Biochemist: This site on a DUF5666 domain-containing protein from Flavobacteriaceae mixes aromatic rings with acidic side chains and exposed backbone. How does a helical minibinder cover the greasy parts while satisfying the polar ones?

The target is: MKSFSTFAAGIILLFSLACASSSQEEINEYSGTIESVGMTSYQYGTHTLEVGEAFYALKSDTVDLGNFVGKTVTIKATKVPGYPIDGGPIYLNVISIKD

The starting binder is: SLKRVAKEAFITLAILWYLVDKAESEEELEMIAEIADAIMDDIKEEVEEAYKESEGSREDRQLVRSVIMDISAVKNKIRNKREELANQ

Structural biologist: Mainly through its third helix, which meets both strands and loops. All structures and outcomes here are computed predictions, untested by experiment.

Biochemist: Call the best binder so far the reference. Does its isoleucine 68 to leucine mutant show enhanced affinity?

Structural biologist: No, predicted affinity is diminished. Ile68 rests against target Phe55. The mutant cannot be placed reliably, so a poorer fit to that ring is only an inference.

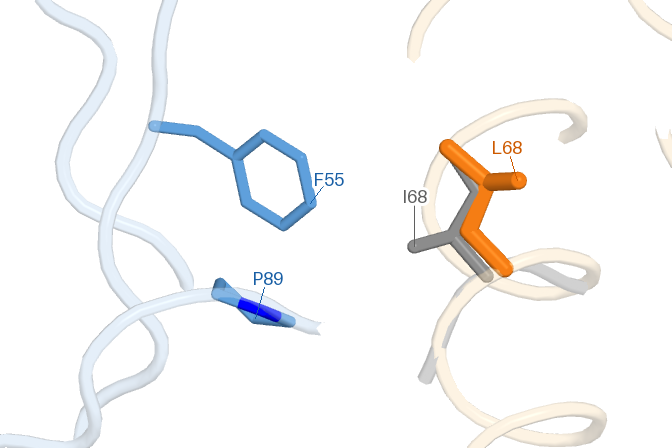
Isoleucine 68 to leucine, old side chain gray and new orange, with target Phe55 and Pro89 in blue. Here and below, any dashes link polar atoms that lie close in one sampled model; the description keeps to bonds found in a majority of the models.

Biochemist: Does isoleucine 68 to methionine impair binding?

Structural biologist: Yes, predicted binding is severely impaired, again without a trustworthy pose. Both replacements are hydrophobic, suggesting that isoleucine's beta-branched shape matters.

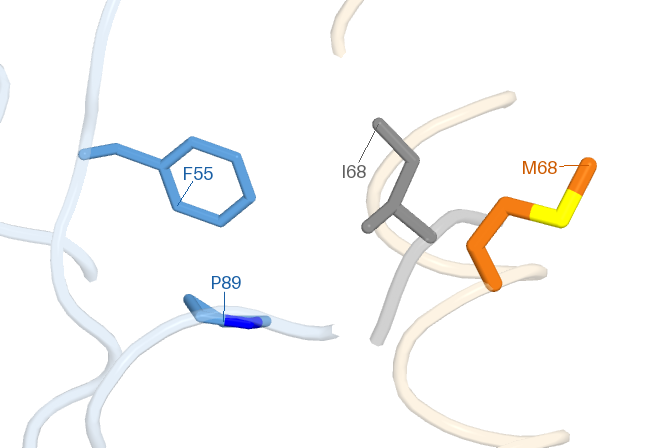
Isoleucine 68 to methionine, beside target Phe55 and Pro89.

Biochemist: Does tryptophan 17 to tyrosine improve complementarity?

Structural biologist: No, modelled binding is essentially unchanged. Either ring reaches from the first helix to target Tyr42. Trp17 stays.

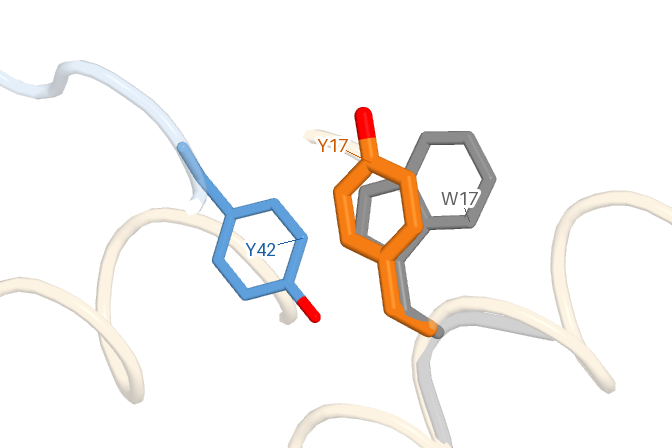
Tryptophan 17 to tyrosine, beside target Tyr42.

Biochemist: True or false: alanine 14 to phenylalanine with arginine 65 to lysine costs binding.

Structural biologist: True, predicted binding falls. Ala14 grazes target Tyr42, while Arg65 engages the target through a Glu50 salt bridge, a hydrogen bond to Glu53's backbone and packing against Phe55. Lysine may not manage all that, but the pose is uncertain and neither substitution is isolated.

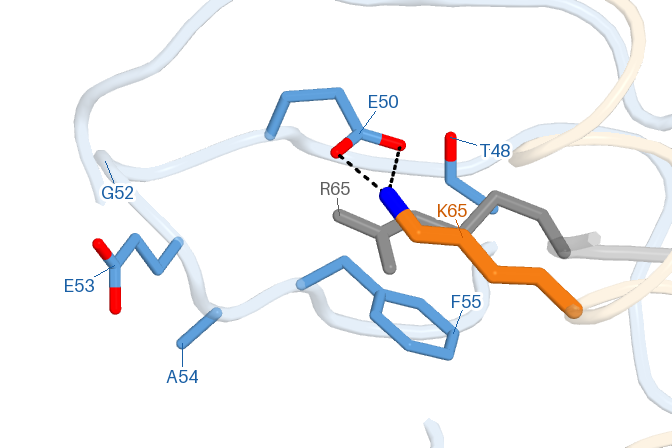
Arginine 65 to lysine, near target Glu50, Glu53 and Phe55.

Biochemist: Does aspartate 70 to glutamate enhance affinity?

Structural biologist: Yes, predicted affinity is enhanced, making this the reference. Asp70 lies against target Thr40 and Tyr42; Glu70 instead hydrogen-bonds to target Ser41, plausibly thanks to its longer reach. Binder Trp17 shifts from target Tyr42 to Gln43, and binder Gln62 gains a hydrogen bond to target Thr48.

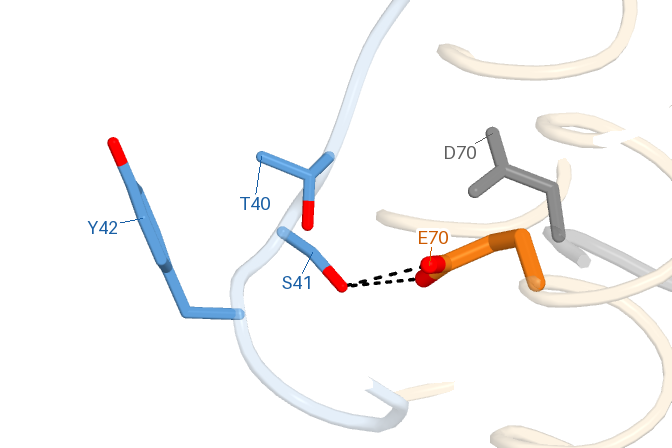
Aspartate 70 to glutamate, with target Thr40, Ser41 and Tyr42.

Biochemist: Does arginine 61 to asparagine with serine 66 to threonine impair binding?

Structural biologist: Yes, computed binding is impaired. Position 61 still only brushes target Glu50. Ser66 hydrogen-bonds to the target backbone at Gly38 and Met39, whereas threonine keeps only the Gly38 bond. Its extra methyl may fit awkwardly, though either substitution could be responsible.

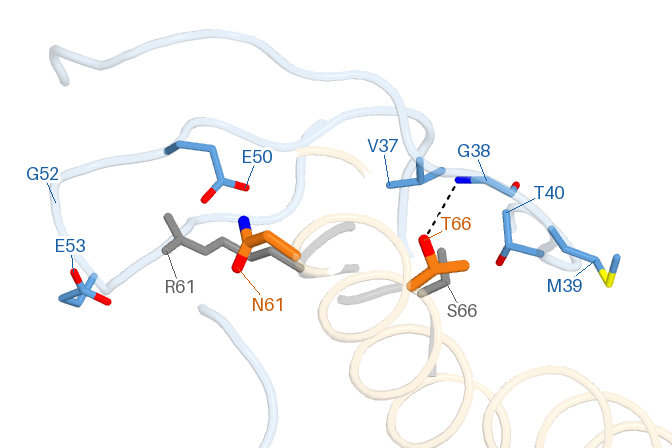
Serine 66 to threonine and arginine 61 to asparagine, near target Gly38, Met39 and Glu50.

Biochemist: Does tryptophan 17 to threonine with arginine 65 to tyrosine improve the fit?

Structural biologist: No, predicted binding worsens. Thr17 scarcely reaches target Gln43. Tyr65 touches target Glu50 and Phe55 but loses arginine's salt bridge and backbone hydrogen bond. Both changes could contribute.

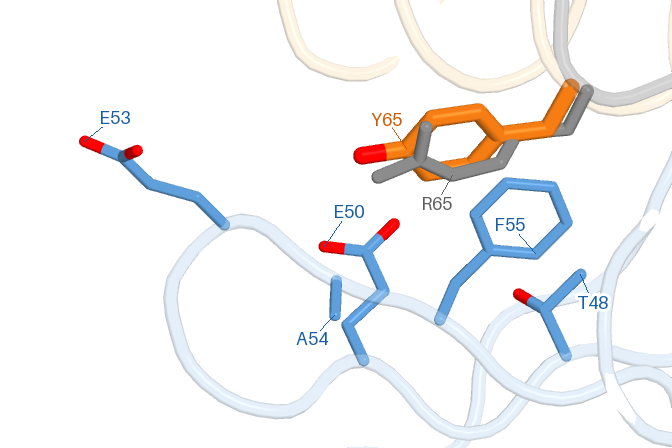
Arginine 65 to tyrosine, near target Glu50, Glu53 and Phe55.

Biochemist: True or false: methionine 69 to isoleucine sacrifices some binding.

Structural biologist: False; predicted binding is retained at about the same level, so the reference stands. Both side chains meet target Tyr44 and Phe55, although isoleucine trades Val37, Gly45 and Ala57 there for Pro89. This hydrophobic patch apparently accepts either shape.

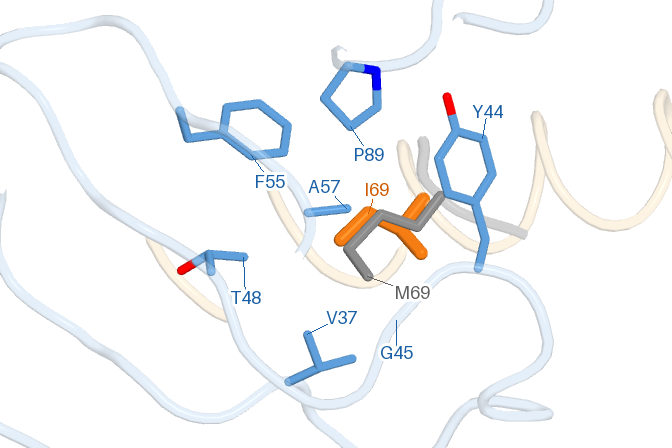
Methionine 69 to isoleucine, among target Val37, Tyr44, Phe55 and Pro89.

Biochemist: Does the glutamine 62 to phenylalanine mutant show enhanced affinity?

Structural biologist: No, expected affinity is greatly diminished. Gln62 hydrogen-bonds to the target's Thr48 and Ser36 backbone, which a phenyl ring cannot do. No dependable pose shows where the ring goes.

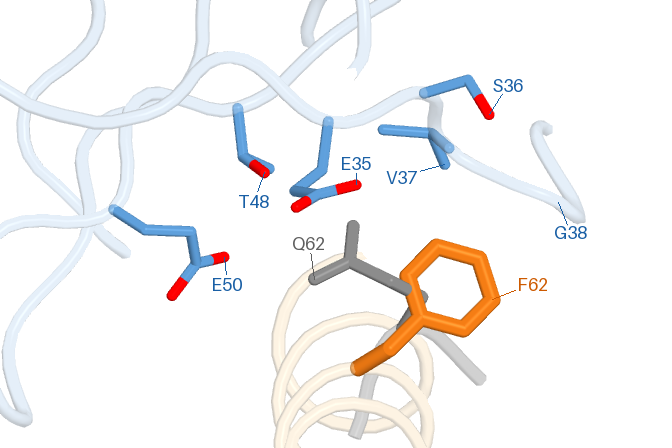
Glutamine 62 to phenylalanine, near target Glu35, Ser36 and Thr48.

Biochemist: Does arginine 61 to aspartate with asparagine 76 to leucine impair binding?

Structural biologist: Yes, predicted binding drops sharply. Aspartate might repel target Glu50, and leucine cannot make Asn76's hydrogen bond to target Tyr83. With paired substitutions and an uncertain pose, the cause stays open.

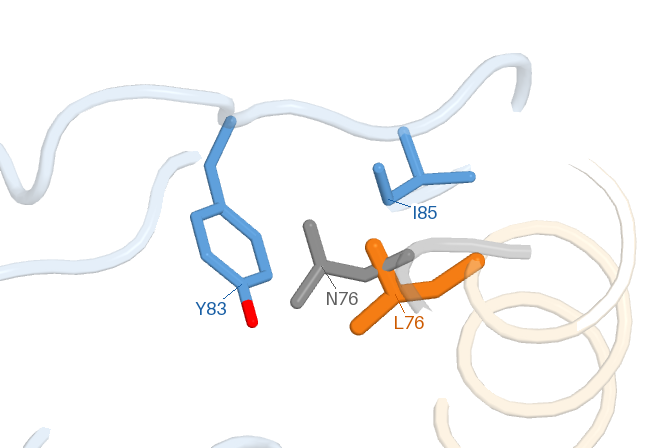
Asparagine 76 to leucine, beside target Tyr83 and Ile85.

Biochemist: Does arginine 79 to tyrosine improve complementarity?

Structural biologist: No, modelled binding worsens. Arg79 hydrogen-bonds to the target's Gly82 backbone and leans on its Ile85. Tyrosine finds no lasting contact, perhaps lacking arginine's flexible reach.

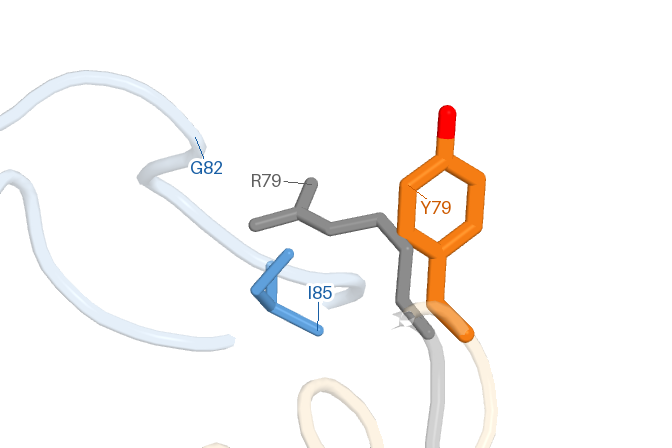
Arginine 79 to tyrosine, near target Gly82 and Ile85.

Biochemist: True or false: asparagine 76 to valine costs binding.

Structural biologist: False; it gains predicted binding and becomes the reference. Valine gives up the hydrogen bond but still touches target Tyr83 and Ile85, adding Tyr44. A compact hydrophobic group seems to suit this patch, so losing that bond is unlikely alone to explain the Leu76 mutant.

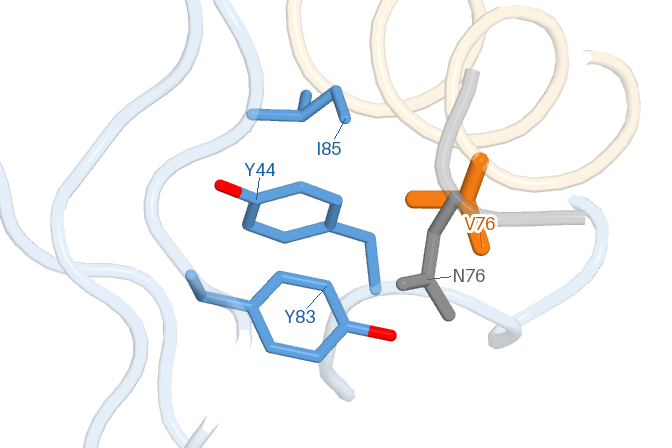
Asparagine 76 to valine, among target Tyr44, Tyr83 and Ile85.

Biochemist: Does aspartate 37 to tyrosine with glutamine 62 to phenylalanine enhance affinity?

Structural biologist: No, computed affinity is diminished. Binder position 37, on the second helix, makes no stable contact either way. Phe62 lies along target Ser36, Val37 and Gly38, perhaps without repaying glutamine's lost hydrogen bonds.

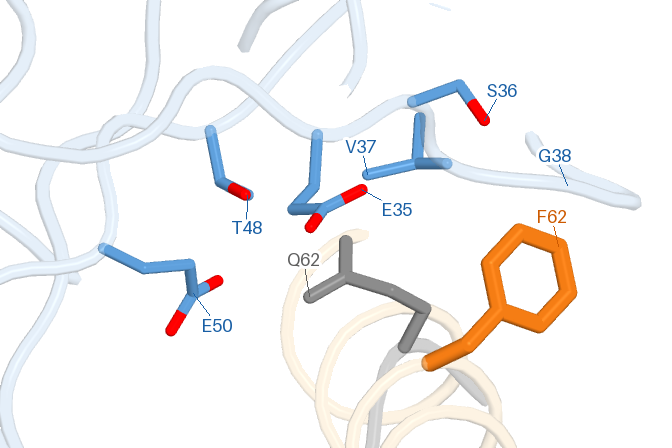
Glutamine 62 to phenylalanine, along target Ser36, Val37 and Gly38.

Biochemist: Does serine 72 to isoleucine impair binding?

Structural biologist: Yes, predicted binding suffers badly. Isoleucine keeps the contact with target Tyr44 and adds Gly88, but binder Gln62 loses its bond to target Thr48, and binder Lys75 leaves target Ile85. The bulk may unseat the helix.

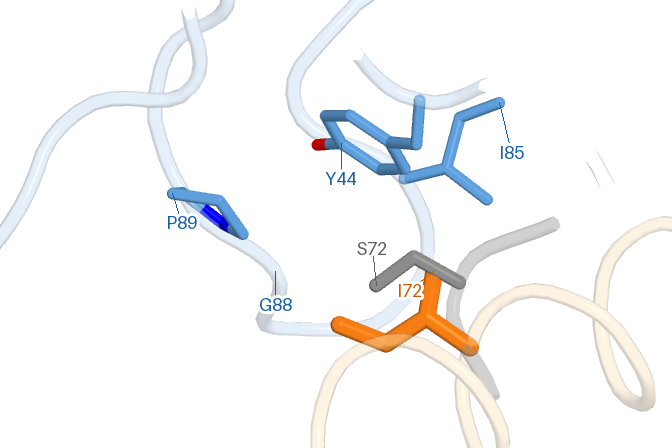
Serine 72 to isoleucine, near target Tyr44, Ile85 and Gly88.

Biochemist: Does glutamine 62 to phenylalanine with methionine 69 to isoleucine improve complementarity?

Structural biologist: Yes, modelled binding improves, and both enter the reference. Phe62 again covers target Ser36 through Gly38. Ile69 keeps target Val37 and Phe55 while exchanging Gly45 for Tyr44, and binder Trp17 picks up target Ser41 and Gln43. Neither substitution helps alone in the earlier Asn76 reference, so they may depend on each other, though the contacts do not show how.

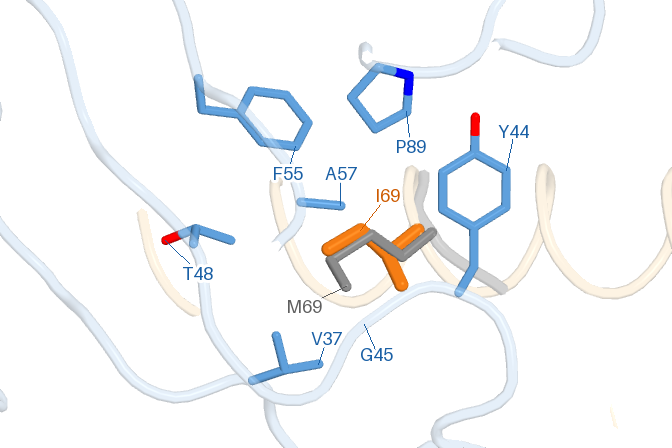
Methionine 69 to isoleucine, among target Val37, Tyr44 and Phe55.

Biochemist: True or false: arginine 79 to valine costs binding.

Structural biologist: True, the predicted loss is large. Valine, probably too short, loses both target Gly82 and Ile85. A salt bridge gained between binder Lys75 and target Asp86 evidently cannot compensate.

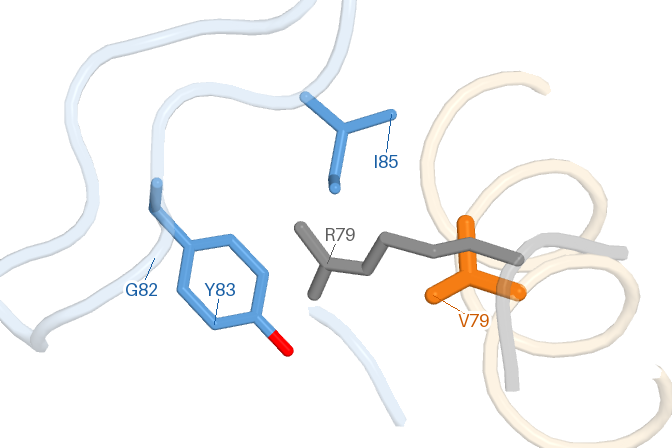
Arginine 79 to valine, near target Gly82, Tyr83 and Ile85.

Biochemist: Which design comes out best?

Structural biologist: The one carrying Phe62, Ile69, Glu70 and Val76. Its interface is confidently modelled, with far better predicted binding than the start.

Its sequence is: SLKRVAKEAFITLAILWYLVDKAESEEELEMIAEIADAIMDDIKEEVEEAYKESEGSREDRFLVRSVIIEISAVKVKIRNKREELANQ

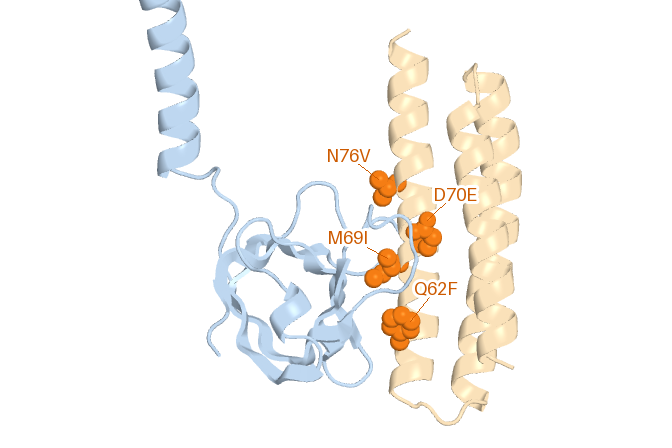
The final complex, target pale blue and binder pale orange, with side chains differing from the start as orange spheres.

Biochemist: What does this target want from a binder?

Structural biologist: The predictions favor a helix with beta-branched hydrophobic residues at 68, 69 and 76, covering the target's Phe55, Tyr44 and Tyr83, and small serines at 66 and 72. They favor long polar side chains around that core: Arg65 for target Glu50, Glu70 for target Ser41 and Arg79 for the target's Gly82 backbone. The evidence for Arg65 and Ser66 comes only from paired substitutions, and Phe62 is favored only alongside Ile69 and Val76. They argue against leucine or methionine at 68, isoleucine's bulk at 72, and giving up either of those arginines.